Scientist: The target is the exclusion-determining protein from the Pseudomonas syringae group: MLNDTTDALRDPAYFSPGEGYEFFQQNAGKYLGIDTRNGTILYVHRIRKGQVDVVALTMDDWTNCEVEGTNIFRLYTKYSDVPRLEIKTPWAERWYDTIGAMKHKQYSTPRPFSMYVAEHIEKLERDNNIHIPKVS

The starting antibody Fv, numbered sequentially along each chain, is: VH: EVQLVESGGDLVKPGGSLKLSCAASRFTFSDYTMSWVRQTPDKRLEWVATIFPGRGKTYYPDSVKGRFTISRDNAKNTLYLQMSSLRSEDTAMYYCARDNIVSMDYWGQGTSVTVSS VL: DVVMTQTPLSLPVSLGDQASISCRSSQSLDADDDEQPLHWYLQKPGQSPKVLMYKATNRASGVSDRFSGSGSGTDFTLKISRVEAEDLGVYFCSQDLNDKDTFGAGTKLELK

In silico complex, binder last:
């Protein structure tokens, strides 16, 4: 499920994370990936069977990050439905610093990343007869 | 492909100082964590410093903390290692490395530092 | 500091042999997740180190599927299914738990 969702969303012009720029927290059903060339961030959280949150971010879609302890990374979004993303990772400080360094740089995609993701989610829902709630 | 070119290695006496440079090209230097790793004459690898992008948070092992300073100039795509109070055990080949979030995915060719009386 | 112990330190092989290299950490590299902060590097003769495997089991770009990594906690293994001449060199494991990288002493893969 996580791999199927993330694989369906990969595209060199929108979301193509480099090696080491993806993290799967499989025991919690969570994924975080960043594309440092296109300036796109993807968060996927499988909450339970048939309920998967998919959050597409560009630099204007979030406000700040934090690290709790040594291993909890959080990113605060401007989406009211998902105001905070959280993963547990041994690389929490590296995620914090890497995403923080991207915040004030200019990026672009051919079309808005959120639109690209929304179209692909619709296709996944149709093709697999499942529901993936949209985030706003 | 990523290119990292170290320079500034030399023969120095114990207690001396030396500044190494690493010229980075063919990637967006300011997006990446950068590290220095040394290889001693017995071929062992030892991490010596890391600097994060942006604000430049730095990390060192106890063996060099207080003696070595990593820095970067994002405008010049250059990484530095300022070494002071050098000891014979600092004799090594010093590599510049680019970090992705989890590993050092590209390494330079190295520059040789010898600390000897 | 986490001490990484590699065995063997020297591994003589014939081309086509299967090879197995062990890396053991002085403390568990497990966190509350599935991904291990354990990596493998290959230093070919006359060259600088190059990433081979990351997060214990993931091959770096361009690395042959003859390489596989396994393990968790304190015990990790790198396997080569059929050794080729291009595989000769020194293999290092490393860990980066808590942003304090340490390396094993290396395993030299060499012809008999």
């Amino acid at each position: 499920m996580l791999n199927d969702t993330t694989d369906a969303l990969r595209d060199p012009a929108y979301f193509s994370p480099g090696e080491g720029y993806e993290f799967f927290q499989q025991n919690a059903g969570k994924y975080l990936g960043i594309d440092t060339r296109n300036g796109t961030i993807l968060y996927v959280h499988r909450i339970r069977k048939g309920q998967v949150d998919v959050v597409a971010l560009t630099m204007d879609d979030w406000t700040n990050c934090e690290v709790e302890g040594t291993n909890i990374f959080r990113l605060y979004t401007k989406y009211s439905d998902v105001p905070r993303l959280e993963i547990k990772t041994p690389w929490a400080e590296r995620w914090y610093d890497t995403i923080g360094a991207m915040k004030h740089k200019q990026y672009s995609t051919p079309r808005p990343f959120s639109m690209y993701v929304a179209e692909h989610i619709e296709k996944l829902e149709r093709d697999n007869n499942i529901h993936i709630p949209k985030v706003s | 492909e990523v290119q990292l070119v170290e320079s500034g290695g030399d023969l120095v006496k114990p207690g001396g100082s030396l500044k190494l440079s690493c010229a980075a090209s063919r990637f967006t230097f300011s997006d990446y964590t950068m590290s220095w790793v040394r290889q001693t004459p017995d071929k062992r690898l030892e991490w010596v410093a890391t600097i994060f992008p942006g604000r430049g948070k730095t990390y060192y092992p106890d063996s060099v903390k207080g003696r070595f300073t990593i820095s970067r100039d994002n405008a010049k795509n250059t990484l530095y290692l300022q070494m002071s109070s050098l000891r014979s055990e600092d004799t090594a080949m010093y590599y510049c490395a680019r970090d992705n979030i989890v590993s050092m995915d590209y390494w330079g060719q190295g520059t040789s530092v010898t600390v000897s009386s | 500091d986490v001490v990484m112990t590699q065995t063997p330190l020297s591994l003589p092989v014939s081309l086509g042999d299967q090879a197995s290299i062990s890396c053991r950490s002085s403390q568990s590299l497990d966190a509350d997740d599935d991904e291990q902060p354990l990596h493998w590097y290959l230093q070919k003769p006359g060259q600088s180190p190059k990433v081979l495997m990351y997060k214990a089991t993931n091959r770096a770009s361009g690395v042959s599927d003859r390489f596989s990594g396994s393990g968790s906690g304190t015990d990790f293994t790198l396997k080569i299914s059929r050794v080729e001449a291009e595989d000769l060199g020194v293999y290092f494991c490393s860990q980066d738990l808590n942003d304090k990288d340490t390396f094993g002493a290396g395993t030299k893969l060499e012809l008999k």

Colleague: All structures and effects on binding here are computed predictions, not measurements.

Scientist: True or false: compared with the starting design, light D34G changes binding very little.

Colleague: False; predicted binding deteriorates sharply. Light D34 rests against target Q26, and with glycine the candidate has no reliably placed complex, so there are no new contacts to explain the drop. The starting design remains the parent.

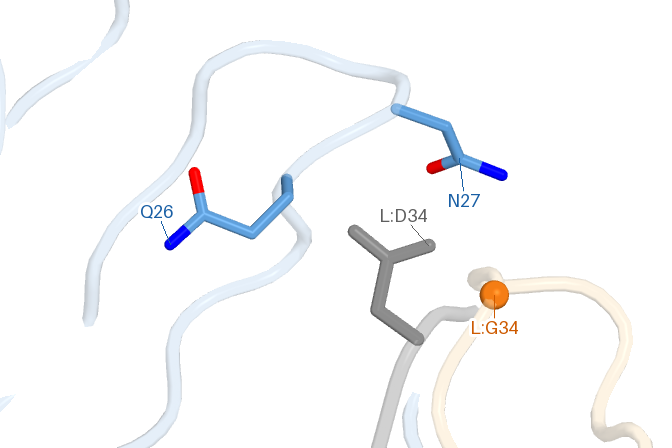
Light D34G near target Q26 and N27, with the old side chain gray, the new one orange and target residues blue. Only one of the repeated predictions is pictured each time, with dashes for its possible hydrogen bonds; the text counts only contacts that most of the models share.

Scientist: Does binding get worse or better with heavy P53F/light A60G?

Colleague: Worse, the prediction says, so the parent stays. Heavy P53 lies against target D97 and A101; phenylalanine contacts T98 and A101 and makes a backbone hydrogen bond to D97. Light 60 only grazes target E19 either way. These contacts don't explain the loss, and neither replacement can be singled out.

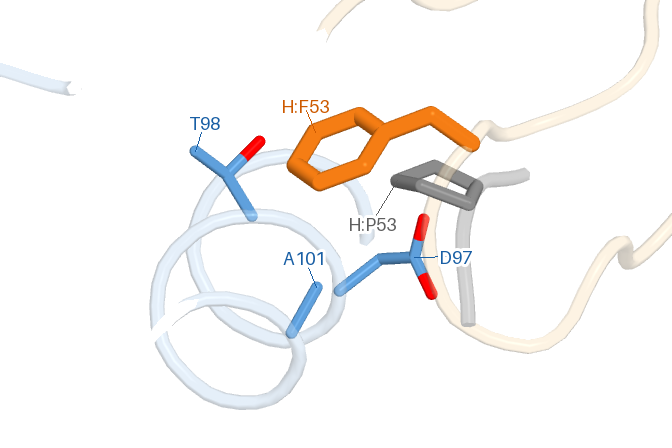
Heavy P53F with target D97, T98 and A101.

Scientist: Before I put light D33Y on the order sheet, does it hurt binding?

Colleague: No, it's actually predicted to help. The aspartate leans on target F23, whereas tyrosine hydrogen-bonds to target N71 and lies across N71, K88, T89 and P90. Light D32 stops packing against target K88, but a broad ring with a polar tip probably covers this patch well enough to compensate. This becomes the parent.

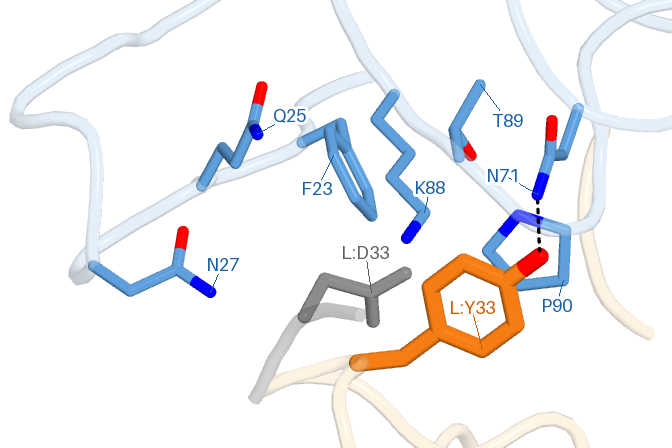
Light D33Y with target F23, N71, K88, T89 and P90.

Scientist: True or false: heavy S30G/Y59S changes binding very little.

Colleague: True, as modelled. Heavy 30 loses its hydrogen bond to target K105, and heavy 59 its faint contact with target E93. Some packing against target Y21, W91 and E93 also goes, and light D99 sits near the like-charged E93. The contacts don't show why this costs so little. The parent stands.

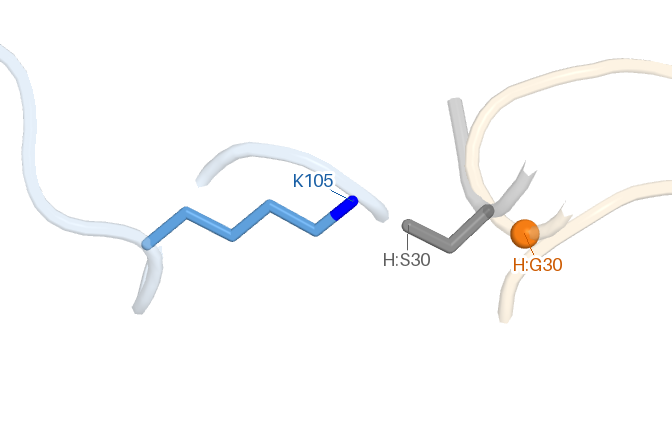
Heavy S30G with target K105.

Scientist: Can you tell me whether binding gets worse or better with heavy S30T?

Colleague: Most likely neither, by the prediction. Threonine keeps a hydroxyl and with it serine's hydrogen bond to target K105. The parent keeps serine.

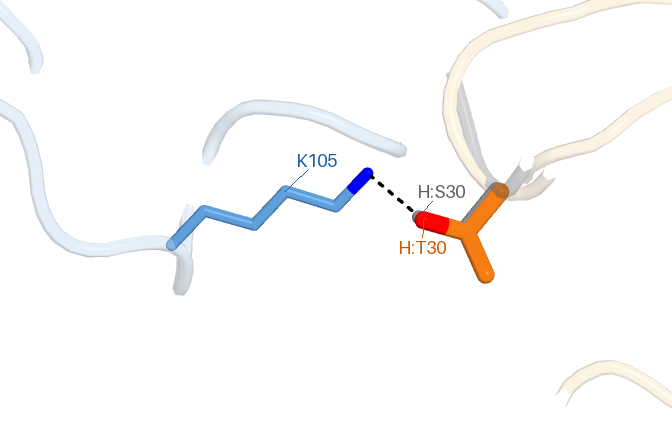
Heavy S30T with target K105.

Scientist: Before I order heavy P53T/V102L, does it hurt binding?

Colleague: Yes, predicted binding suffers. Threonine trades proline's packing against target D97 and A101 for hydrogen bonds to D97, while leucine keeps target W91 and adds G20. Heavy G54 gains a backbone hydrogen bond to target D97, but heavy R55 loses its salt bridge there. That exchange may be unfavorable, though either replacement could be responsible. Neither is kept.

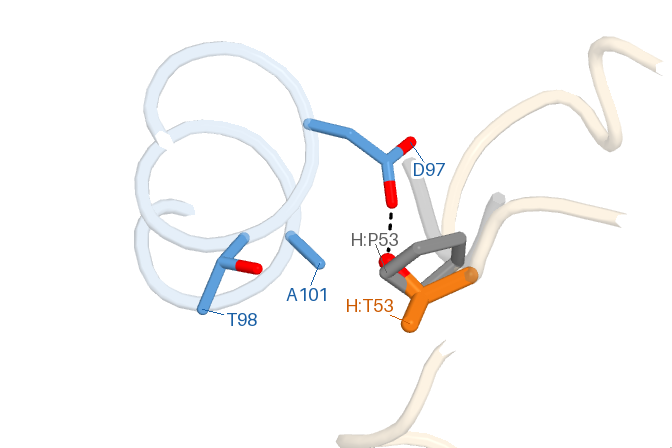
Heavy P53T with target D97, T98 and A101.

Scientist: True or false: compared with the parent, light P37V/D99R changes binding very little.

Colleague: False; computed binding deteriorates greatly. Valine touches target P90 and W91 as proline does. At light 99, the reversed charge moves the salt bridge from target R94 to E93, and light D96 pairs with R94 instead. Meanwhile light D34 loses target Q26, and light E35 loses target W91. A disturbed light CDR-L1, the charge reversal or both may be to blame. The parent stays.

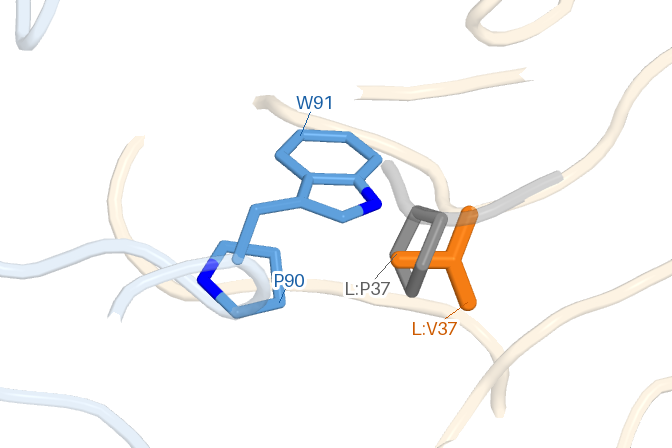
Light P37V with target P90 and W91.

Scientist: Is binding worse or better with heavy T33F?

Colleague: Better, the prediction suggests. Threonine hardly reaches target R94, while phenylalanine settles against it, and an aromatic face is a good partner for arginine's flat, charged end. Light D34 also gains contact with target Q25. These gains apparently outweigh the lost contacts of heavy S30, heavy P53 and light D32 with target K105, A101 and N27, respectively. This candidate is the new parent.

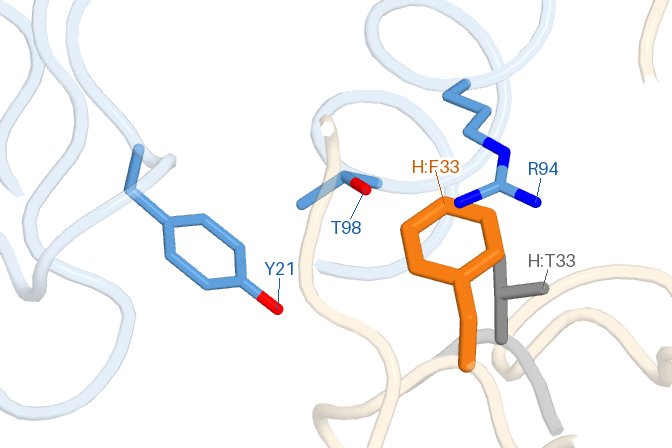
Heavy T33F with target Y21, R94 and T98.

Scientist: Before heavy G54H goes on the order sheet, does it hurt binding?

Colleague: No, it's predicted to be essentially neutral. Glycine has no lasting contact in this parent, and histidine reaches target D97 and A101. Heavy F33 also gains target D97, but heavy Y32 loses target Y21 and light D34 loses target Q25, so the changes may cancel. Glycine stays.

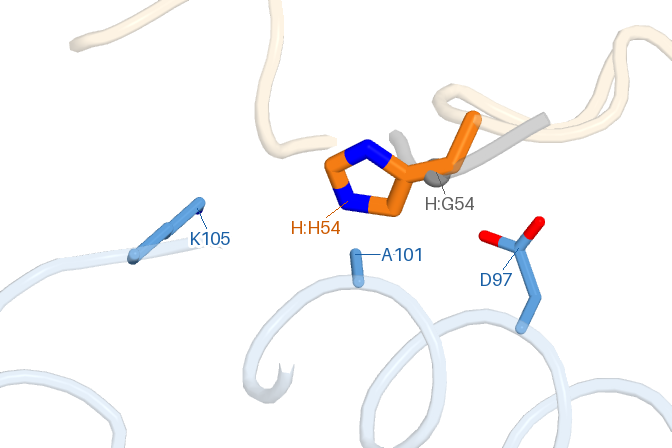
Heavy G54H with target D97, A101 and K105.

Scientist: True or false: heavy N100T makes little difference to binding.

Colleague: True, in the prediction. Threonine keeps the packing against target Y21 and the backbone hydrogen bond to target R94, but drops asparagine's bond to the backbone of target E19. New packing between heavy I101 and target R94 may compensate. The parent is unchanged.

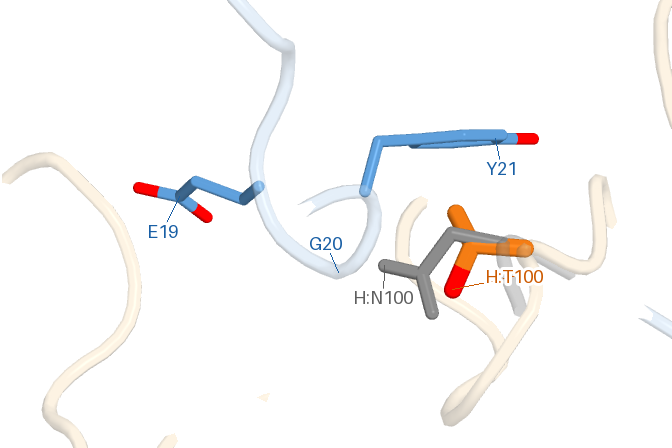
Heavy N100T with target E19, G20 and Y21.

Scientist: Does binding get worse or better with heavy I101R?

Colleague: Neither is expected. Isoleucine nestles among target Y21, W91, W95 and T98. Arginine leaves the tryptophans, lies along target G20 and Y21, and hydrogen-bonds to T98 and the G20 backbone. Elsewhere, hydrogen bonds to target Y96 and E19 appear, while losses include heavy D31's salt bridge with target K105. New polar contacts seem to offset what goes. The parent keeps isoleucine.

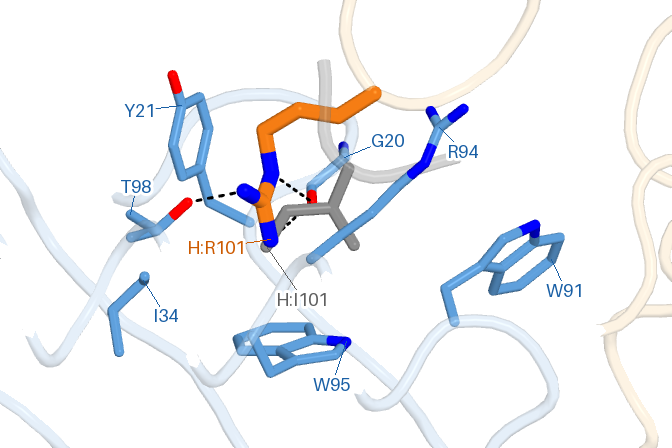
Heavy I101R with target G20, Y21, W91, W95 and T98.

Scientist: Before I order heavy R55S/light D34G, tell me: does it hurt binding?

Colleague: No, modelled binding actually improves, and this becomes the parent. Heavy R55 has no stable contact by now, whereas serine hydrogen-bonds to target D97 through both backbone and side chain. Light 34 gives up target Q25 and just brushes Q26. Heavy F33 gains target D97, heavy Y59 bonds to target E93, and the light A31 backbone bonds to target K88, though heavy Y32 loses target Y21. Neither replacement earns the credit alone. Since light D34G by itself fares so badly in the starting design, its effect probably depends on the surrounding sequence.

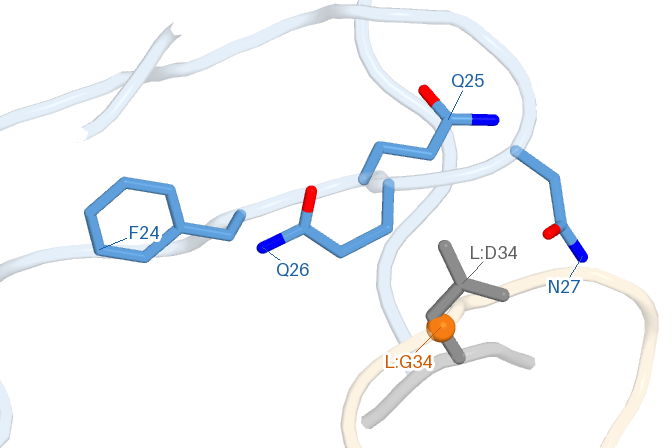
Light D34G with target F24, Q25, Q26 and N27.

Scientist: True or false: heavy Y59F/V102F changes binding very little.

Colleague: False; predicted binding deteriorates. Without its hydroxyl, heavy 59 loses the hydrogen bond to target E93. At heavy 102, phenylalanine adds target E22, F23 and W95 to valine's G20 and W91, but heavy N100 lets go of target E19 and Y21, and heavy F33 of target D97. The missing hydroxyl, crowding by the ring or both could explain it. The parent stays.

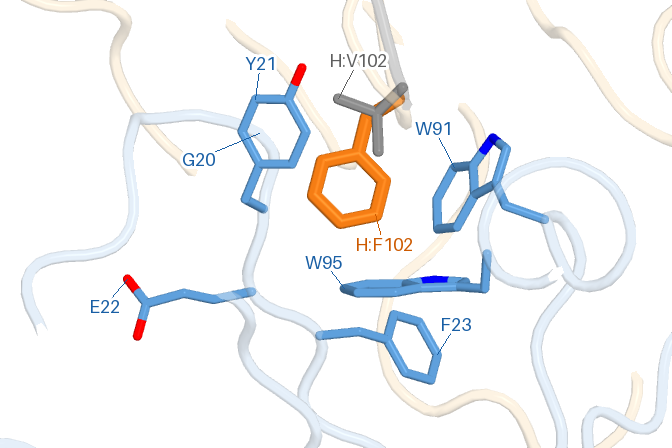
Heavy V102F with target G20, E22, F23, W91 and W95.

Scientist: Can you tell me whether binding gets worse or better with light D99N?

Colleague: Most likely neither, as computed. Aspartate forms a salt bridge with target R94 but sits close to the negative target E93. Neutral asparagine hydrogen-bonds to both, plausibly shedding an attraction and a repulsion together. It isn't carried forward.

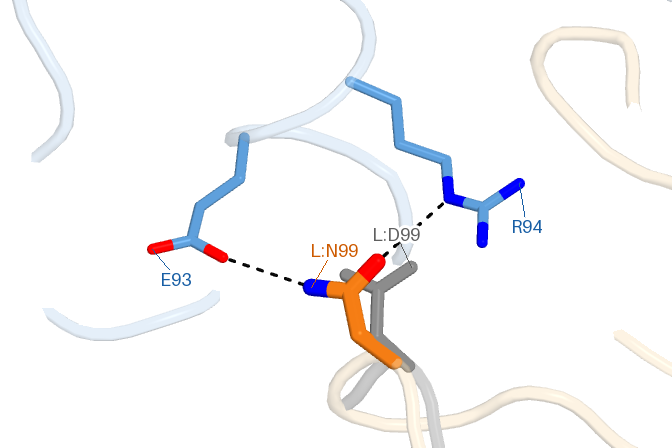
Light D99N with target E93 and R94.

Scientist: Which design is best overall?

Colleague: The one carrying heavy T33F/R55S and light D33Y/D34G. It has a confidently modelled interface and is predicted to bind far better than the start: VH: EVQLVESGGDLVKPGGSLKLSCAASRFTFSDYFMSWVRQTPDKRLEWVATIFPGSGKTYYPDSVKGRFTISRDNAKNTLYLQMSSLRSEDTAMYYCARDNIVSMDYWGQGTSVTVSS VL: DVVMTQTPLSLPVSLGDQASISCRSSQSLDADYGEQPLHWYLQKPGQSPKVLMYKATNRASGVSDRFSGSGSGTDFTLKISRVEAEDLGVYFCSQDLNDKDTFGAGTKLELK

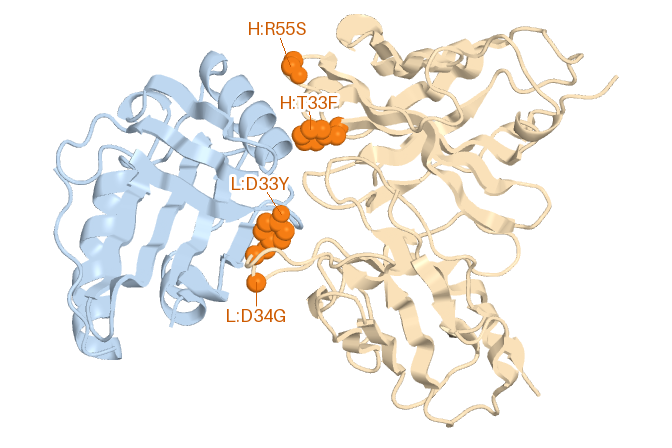
The final complex, with the target pale blue, the binder pale orange and the side chains that differ from the start as orange spheres.

Scientist: What does this target want from a binder?

Colleague: The predictions favor a close fit around target W91 and the helix bearing E93, R94 and D97. Aromatic rings at heavy 33 and 52 lie against that helix, heavy D99 pairs with target R94, and heavy K57 and Y59 engage target E93. Heavy I101 and V102 and light P37, K55 and D96 surround target W91, and tyrosine at light 33 covers target N71 and K88 to P90. A small hydrogen-bonding side chain at heavy 55, facing target D97, is favored together with glycine at light 34.

Heavy 30, 54, 100 and 101 tolerate the alternatives tried without predicted gain, as light 99 does asparagine. The predictions disfavor light D34G alone in the starting sequence, and the pairs that replace heavy P53, enlarge heavy V102, or combine light P37V with a positive charge at light 99, although individual blame within those pairs is uncertain. Extra contacts at one position are not enough, so weigh each replacement by what the rest of the interface keeps.